Fitting a helical minibinder to a surface of loops

How do you hold on to a protein surface made mostly of loops, where aromatic rings, prolines and aliphatic side chains lie right beside acids and amides? The nonpolar groups gain from being covered, while the polar ones need water or a partner to replace it. That is the problem posed by this site on our target, a glutathione-specific gamma-glutamylcyclotransferase from a Rhodospirillaceae bacterium.

Here is the target: MSGNDVWVFGYASLMWRPGFDHLDIVPARLFGYHRALCVYSFLYRGTPDNPGLVAGLLPGGSCQGKAIRVAGNNWDAVRSYLHEREMIYNVYIPKWMKARVKGRMTPVYGFIANPNHEQYAGYLSEDETARLIATGNGQQGSGLEYVENTVNHLLELGIDDRGLRRIHQLATTTKLP

And here is the starting minibinder, 63 residues long: MSEEEIEKELEKLFNELREEYKEKGSTDTEFYDEFAKEVKKRGFKPKDLVKFMVKKFKKIKKQ

A model of the two together, with the target as the first chain:
């Protein structure tokens, strides 16, 4: 294993659709950040009139996800790809963080929600989160579909995000025509 | 182009397309999808679109 390989942390779509060549994908627990529906969506999962929410990382707690190993000689290309993918709207910012990977505390590169961006929704209540998920609908479909797909992909990877499951459950009971 | 000039151009485009798509009976989702496509076609950056959408959201909340 090369000492200059880079671990990329995925907490959502990167885990099932990394989109770049990689050497390995393994379970990992990120410390200091947790997965949340903390970013407004004004096009893909909602509109400005009726916004949706999408996943991001917020400070606090920990996050079970995946660490994706990138060969050191491919890191520049992968980093450029990730920046195009994750920073096109400046809603996320890159950060070196620490995760437990194969039992060891390991530096990982990832993206957190940008608290200075106007799309940053931050720490919404469970009820407000569920309301926005229940009503948001955009170019890529509904907020309910987004959350359901995310929960299902996580479960397929062995990750039970109880918070997201709770939001989905609440959103299905509060969805209005 | 300055940020202010970009905003004015996007607002003009938004209003013109809104009138057109209102007559077609399009949903808000359909309208915003077509607006986004036209913004891209005219060479504006994705950042410009996102900034405009955020400002639209804030104006709607103020009303």
């Amino acid at each position: 294993m090369s000492g200059n390989d880079v671990w990329v942390f995925g907490y959502a779509s990167l885990m099932w659709r990394p989109g770049f060549d990689h050497l390995d994908i393994v379970p990992a627990r990120l410390f200091g950040y947790h997965r949340a529906l903390c970013v407004y969506s004004f096009l893909y999962r909602g509109t400005p009139d009726n916004p949706g929410l999408v996943a991001g990382l917020l400070p606090g707690g920990s996050c079970q996800g995946k660490a994706i190993r990138v060969a050191g000689n491919n890191w520049d290309a992968v980093r450029s790809y990730l920046h195009e993918r994750e920073m096109i709207y400046n809603v996320y910012i890159p950060k070196w963080m620490k995760a437990r990977v194969k039992g060891r505390m390991t530096p990982v590169y990832g993206f957190i929600a940008n608290p200075n961006h106007e799309q940053y929704a931050g720490y919404l209540s469970e009820d407000e989160t569920a309301r926005l998920i229940a009503t948001g609908n955009g170019q890529q479909g509904s907020g309910l579909e987004y959350v359901e797909n995310t929960v299902n992909h996580l479960l397929e990877l062995g990750i039970d995000d109880r918070g997201l499951r709770r939001i989905h459950q609440l959103a299905t009971t509060t969805k209005l025509p | 182009m300055s940020e202010e000039e970009i905003e004015k151009e996007l607002e003009k485009l938004f209003n013109e397309l809104r009138e057109e798509y209102k007559e077609k009976g399009s949903t808000d989702t359909e309208f915003y999808d077509e607006f986004a496509k036209e913004v891209k076609k005219r060479g504006f950056k994705p950042k410009d679109l996102v900034k405009f959408m955020v400002k639209k959201f804030k104006k709607i909340k103020k009303q």

The binder meets the target with its second and third helices. We compare each mutant with the working design, meaning the best one so far, from which it is made. Every structure we discuss is predicted, and every effect on binding is computed from those structures rather than measured.

1. We begin in the binder's second helix, where the likely effect of Y32R is that predicted binding gets much weaker. Tyr32 lies against the target's Thr47 and Pro48, and with arginine there the binder can no longer be placed reliably. A flexible, charged side chain is presumably a poor replacement for a flat ring resting on proline. We keep the starting design.

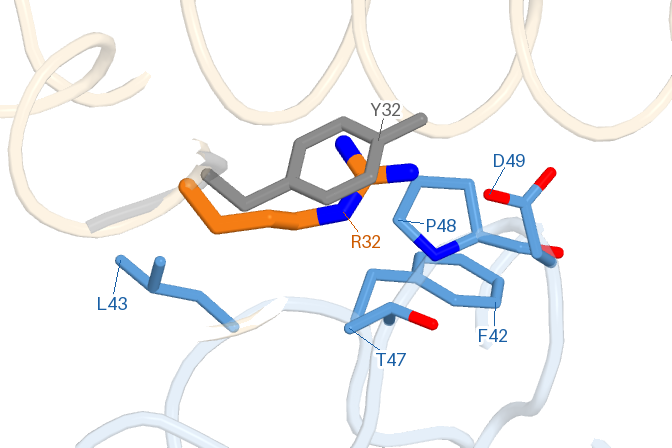
Y32R laid onto the earlier design's pose, with the old side chain gray, the new one orange and target residues blue, including Thr47, Pro48 and Asp49. The close-ups each come from a single predicted structure, whose polar contacts are dashed; the text counts only contacts that most of the models share.

2. Following Y32F, the modelled complex with the target is far less stable. Phenylalanine keeps the ring that meets the target's Thr47 and Pro48 and lacks only the hydroxyl, yet no convincing arrangement emerges. That suggests the hydroxyl matters, although the starting contacts do not show why. Tyrosine stays.

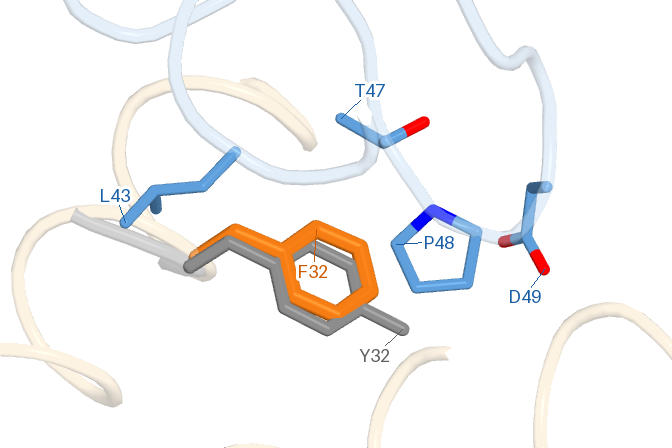
Y32F beside the target's Leu43, Thr47, Pro48 and Asp49.

3. As for K58Y, in the third helix, the binder is predicted to end up binding much worse. Lys58 forms a salt bridge with the target's Glu118, which a neutral tyrosine cannot do. The mutant's position on the target is uncertain, so we can only infer that the lost charge pair is responsible. We keep lysine.

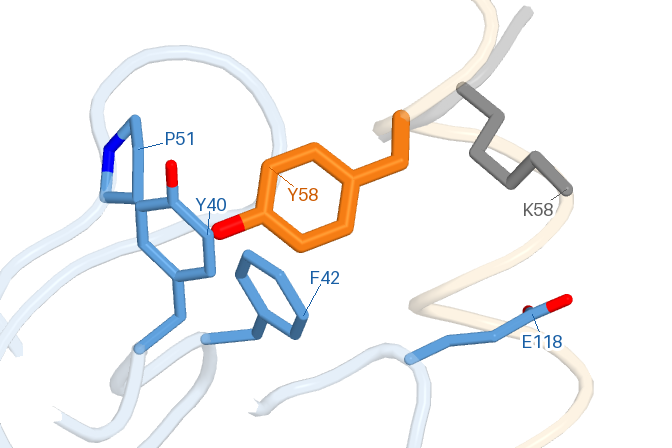
K58Y laid onto the earlier design's pose, with the target's Tyr40, Phe42, Pro51 and Glu118.

4. In silico, Y32V should sharply lower affinity for the target. Valine is nonpolar, but it is short, branches close to the backbone and has neither ring nor hydroxyl. It probably cannot cover the target's Thr47 and Pro48 as tyrosine does. The binder finds no dependable fit, and we discard the substitution.

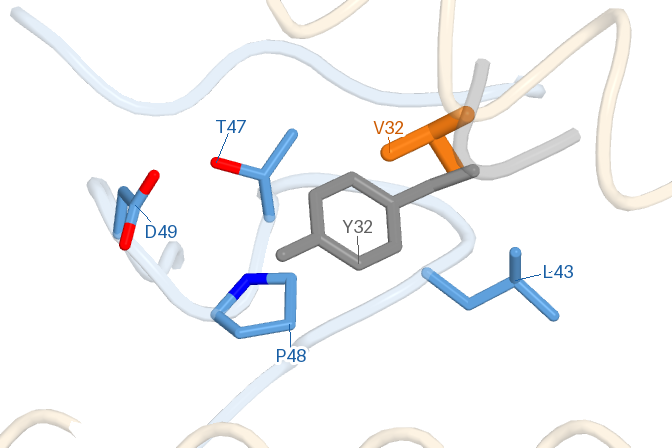
Y32V near the target's Leu43, Thr47, Pro48 and Asp49.

5. The likely effect of Y32F together with I60A is that computed binding gets weaker. Ile60, on the third helix, touches the target's Pro48 and Asp49, so both substitutions trim side chains facing the same loop. The setback is smaller than with Y32F alone, but without a trustworthy structure we cannot say why. Neither is kept.

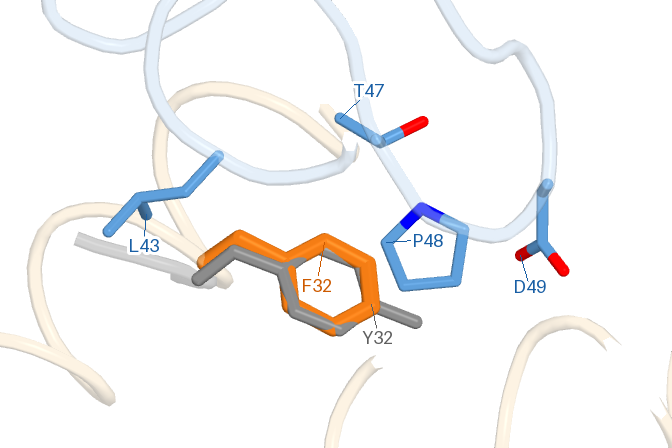
Y32F from the double mutant, with the target's Leu43, Thr47, Pro48 and Asp49.

6. Following P46G, the predicted complex is about equally stable. Pro46, early in the third helix, rests against the target's Ile88 and Tyr89, whereas glycine only grazes Tyr89. Since removing the side chain costs so little, this contact seems to carry little of the load. The working design retains proline.

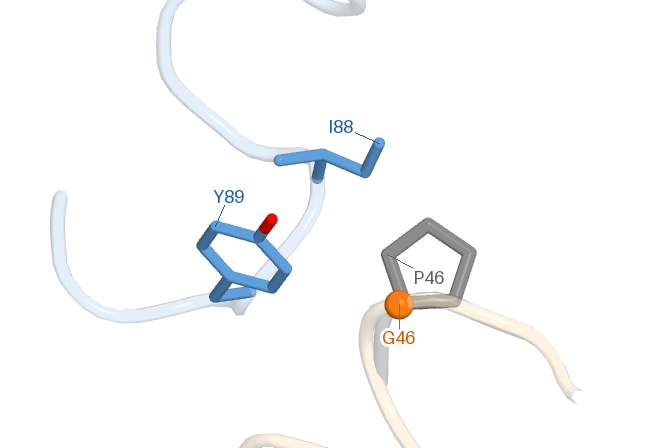
P46G next to the target's Ile88 and Tyr89.

7. As for M53R, the binder is expected to end up binding far worse. Met53 reaches from the third helix to the target's Phe42 and Pro48, a distinctly nonpolar pair. With arginine the docking becomes unreliable, plausibly because a charge there would have to shed water without finding a partner. We set it aside.

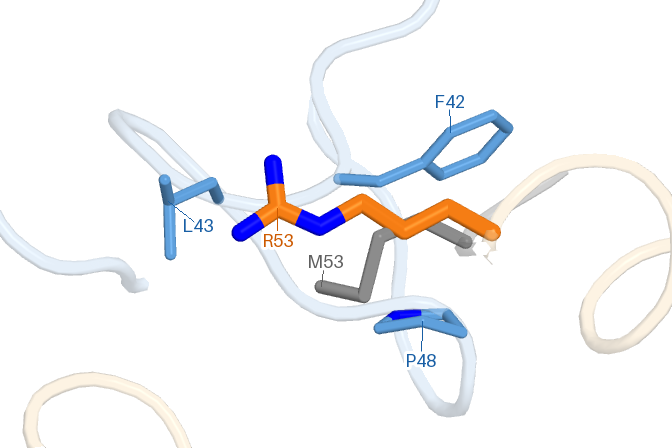
M53R laid onto the earlier design's pose, with the target's Phe42, Leu43 and Pro48.

8. In silico, I60L should leave affinity for the target about where it is. Leucine meets the target's Pro48 and Asp49 just as isoleucine does. The two have the same size and differ in branching, a distinction this position apparently tolerates. With nothing gained, isoleucine remains.

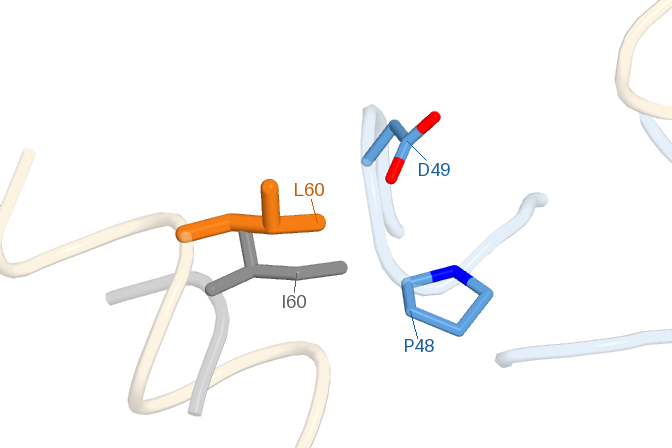
I60L alongside the target's Pro48 and Asp49.

9. The likely effect of F57W is that predicted binding gets stronger. Phe57, on the third helix, already contacts the target's Phe42, Pro48 and Pro51. Tryptophan keeps those neighbours and also reaches Tyr40, on a strand of the target. Its broader ring system probably covers this patch of aromatics and prolines more fully. This mutant becomes the working design.

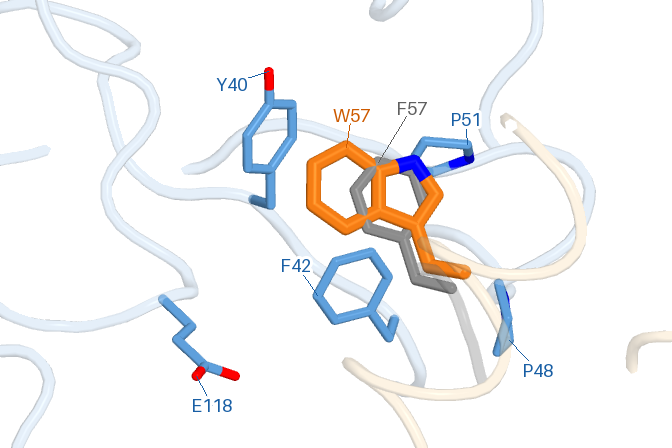
F57W among the target's Tyr40, Phe42, Pro48, Pro51 and Glu118.

10. Following T29Y and D33K, both in the second helix, the modelled complex is less stable. Tyr29 lies against the target's Asn137 and Gly138 but lacks threonine's hydrogen bond to the Asn137 backbone. Lys33 scarcely reaches the target's Gln139, to which aspartate was hydrogen bonded. Elsewhere, the binder's Leu49 replaces its Ala36 against the target's Leu43, and its Trp57 leaves the target's Pro51. Lost hydrogen bonding may contribute, but we cannot separate the substitutions, and both are dropped.

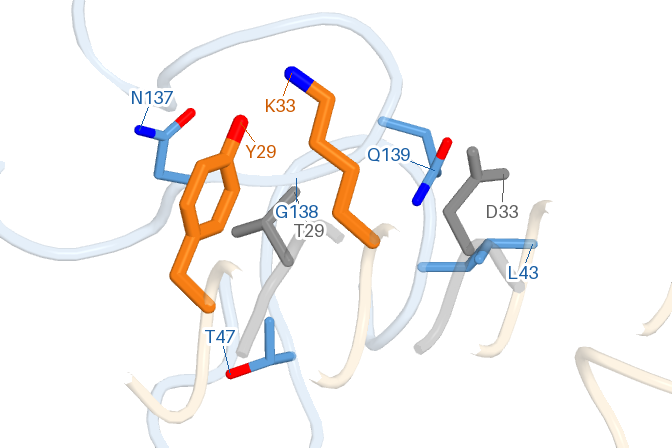
T29Y and D33K with target residues including Asn137, Gly138 and Gln139.

11. As for Y32D combined with K58Y, the binder ends up binding far worse in the prediction. In the working design, Tyr32 now shows a hydrogen bond to the target's Asp49, a possible role for its hydroxyl. Aspartate would bring a like charge toward that acid, while K58Y removes the salt bridge to the target's Glu118. No credible complex emerges, and we keep neither.

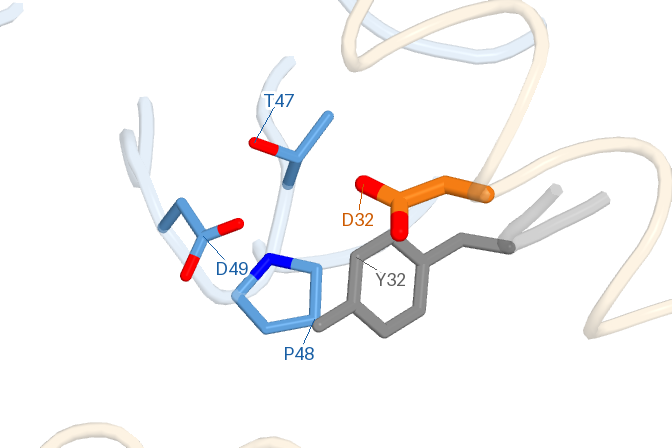
Y32D from the double mutant, with the target's Thr47, Pro48 and Asp49.

12. In silico, M53L should raise affinity for the target. Leucine touches the same target residues as methionine, Phe42 and Pro48, so the contacts alone do not explain the gain. Perhaps leucine, with fewer rotatable bonds, gives up less freedom as it settles against those rings. M53L joins F57W in the working design.

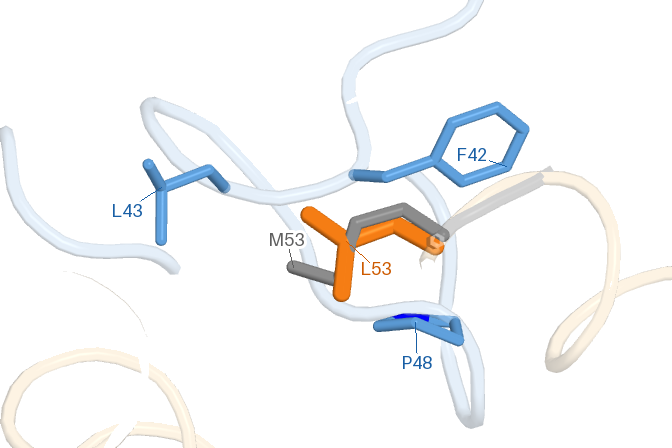
M53L facing the target's Phe42, Leu43 and Pro48.

13. The likely effect of D28H is that computed binding gets neither stronger nor weaker. Asp28, in the second helix, sits near the like charge of the target's Asp49, whereas histidine touches that residue and hydrogen bonds to it. You might expect a gain, but such a bond may merely replace one to water, and the binder's Trp57 also loses the target's Pro51. Aspartate stays.

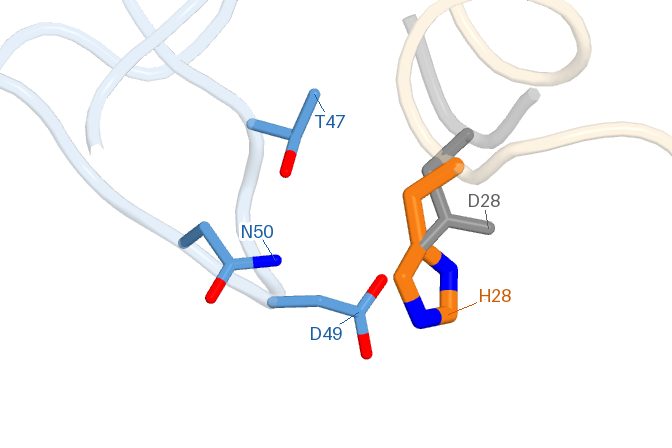
D28H near the target's Thr47, Asp49 and Asn50.

14. Following V50S, the predicted complex is more stable. Val50, in the third helix, leans on the target's Tyr89. Serine preserves that contact and adds a hydrogen bond to the target's Gln119, so a small hydroxyl-bearing side chain appears to suit this partly polar spot. The gain comes even though the binder's Trp57 slips away from the target's Pro51. We carry V50S forward.

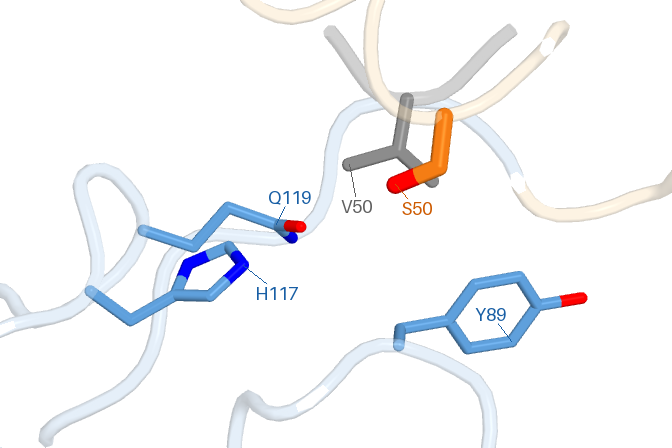
V50S with the target's Tyr89, His117 and Gln119.

15. As for L53D, the binder is predicted to end up binding much worse. Leucine's nonpolar contact with the target's Phe42 and Pro48 gives way to a complex too uncertain to interpret. Arginine at this position had the same effect, which suggests that charge of either sign is unwelcome. We keep leucine.

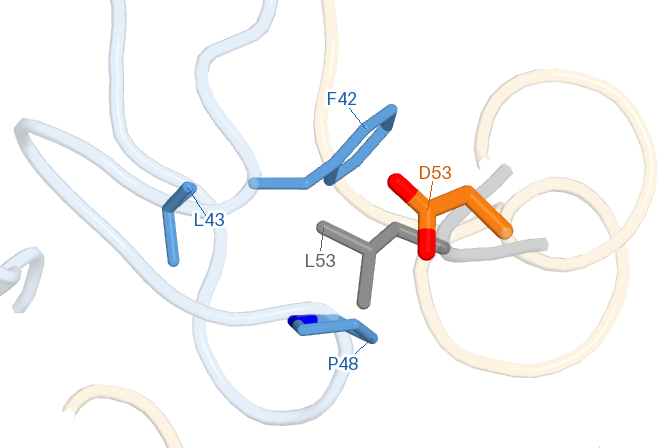
L53D laid onto the earlier design's pose, with the target's Phe42, Leu43 and Pro48.

16. In silico, K47M should not appreciably alter affinity for the target. Lys47, in the third helix, only brushes the target's Ile88 and Tyr89, while methionine settles against Tyr89 and Asn90. The hydrogen bond from the binder's Tyr32 to the target's Asp49 also reappears. As with P46G, packing along this stretch seems to matter little, and the substitution is not kept.

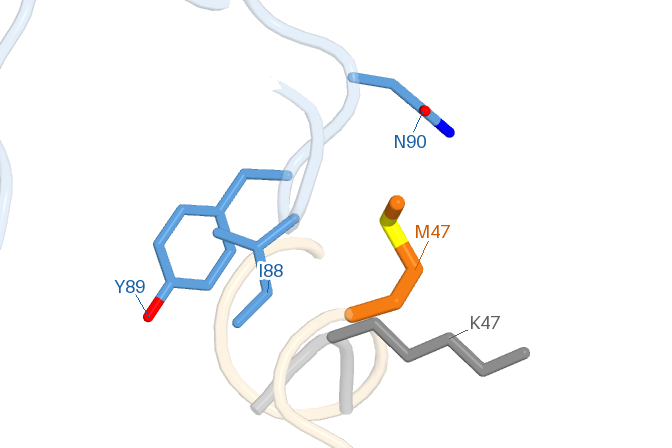
K47M beside the target's Ile88, Tyr89 and Asn90.

17. The likely effect of D33T with V54I is that modelled binding gets stronger. Thr33 still touches the target's Gln139, though without aspartate's hydrogen bond. Ile54, in the third helix, meets the target's Phe42, Glu118 and Gln119 as valine did, and the binder's Asp28 eases off the target's Asp49. The larger isoleucine may fill space better, or removing a charge may help, but neither substitution is tested alone. Both enter the working design.

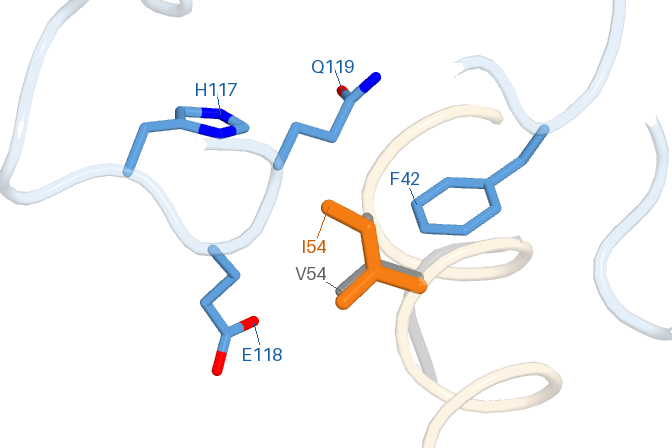
V54I from the double mutant, with the target's Phe42, His117, Glu118 and Gln119.

18. Following L53N, the computed complex is less stable. Asparagine is close to leucine in size but polar, and it retains the target's Pro48 while losing Phe42. The target's Asp49 regains contact with the binder's Asp28 and a hydrogen bond from its Tyr32, without making up the difference. Even a neutral polar group seems ill suited here, so leucine remains.

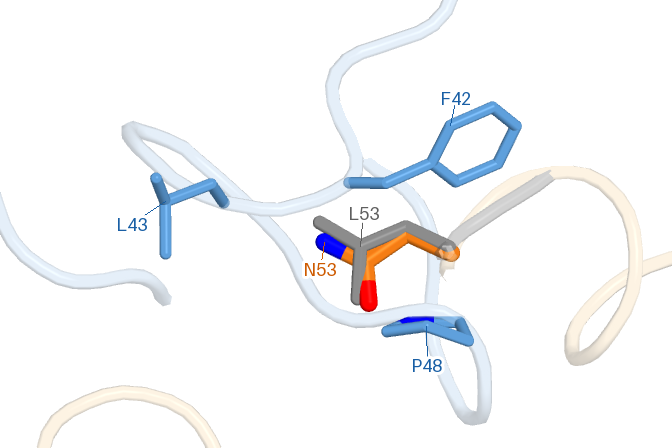
L53N facing the target's Phe42, Leu43 and Pro48.

The best design overall therefore carries D33T, V50S, M53L, V54I and F57W. It is predicted to bind far better than the starting design, and its interface is modelled with confidence.

Here is its sequence: MSEEEIEKELEKLFNELREEYKEKGSTDTEFYTEFAKEVKKRGFKPKDLSKFLIKKWKKIKKQ

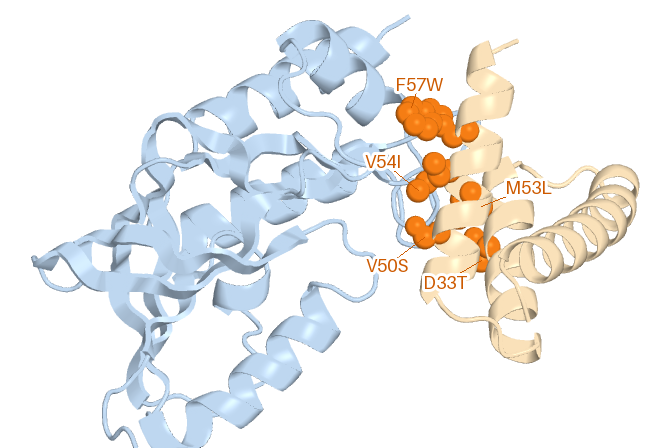
The whole final complex, with the target pale blue, the binder pale orange and the side chains that differ from the start as orange spheres.

So what does this target want from a binder? The predictions favor nonpolar cover over the target's Phe42 and Pro48. At binder position 53, leucine does best of the residues tried, and at 57 tryptophan extends that cover to the target's Tyr40. Position 32 calls for tyrosine against the target's Thr47 and Pro48, where even phenylalanine falls far short.

Around that centre, they favor well placed polar partners: the binder's Lys58 for the target's Glu118, and its Ser50 for the target's Gln119. The binder's Thr33 and Ile54 are supported only as a pair. Its Thr29, hydrogen bonded to the target's backbone, looks worth keeping, though it is never changed alone. The single substitutions at binder positions 28, 46, 47 and 60 make little difference, even when they add contacts.

What the predictions tell us to avoid is a charged or polar side chain at binder position 53, replacing the tyrosine at 32, and trading the salt bridge at 58 for an aromatic ring.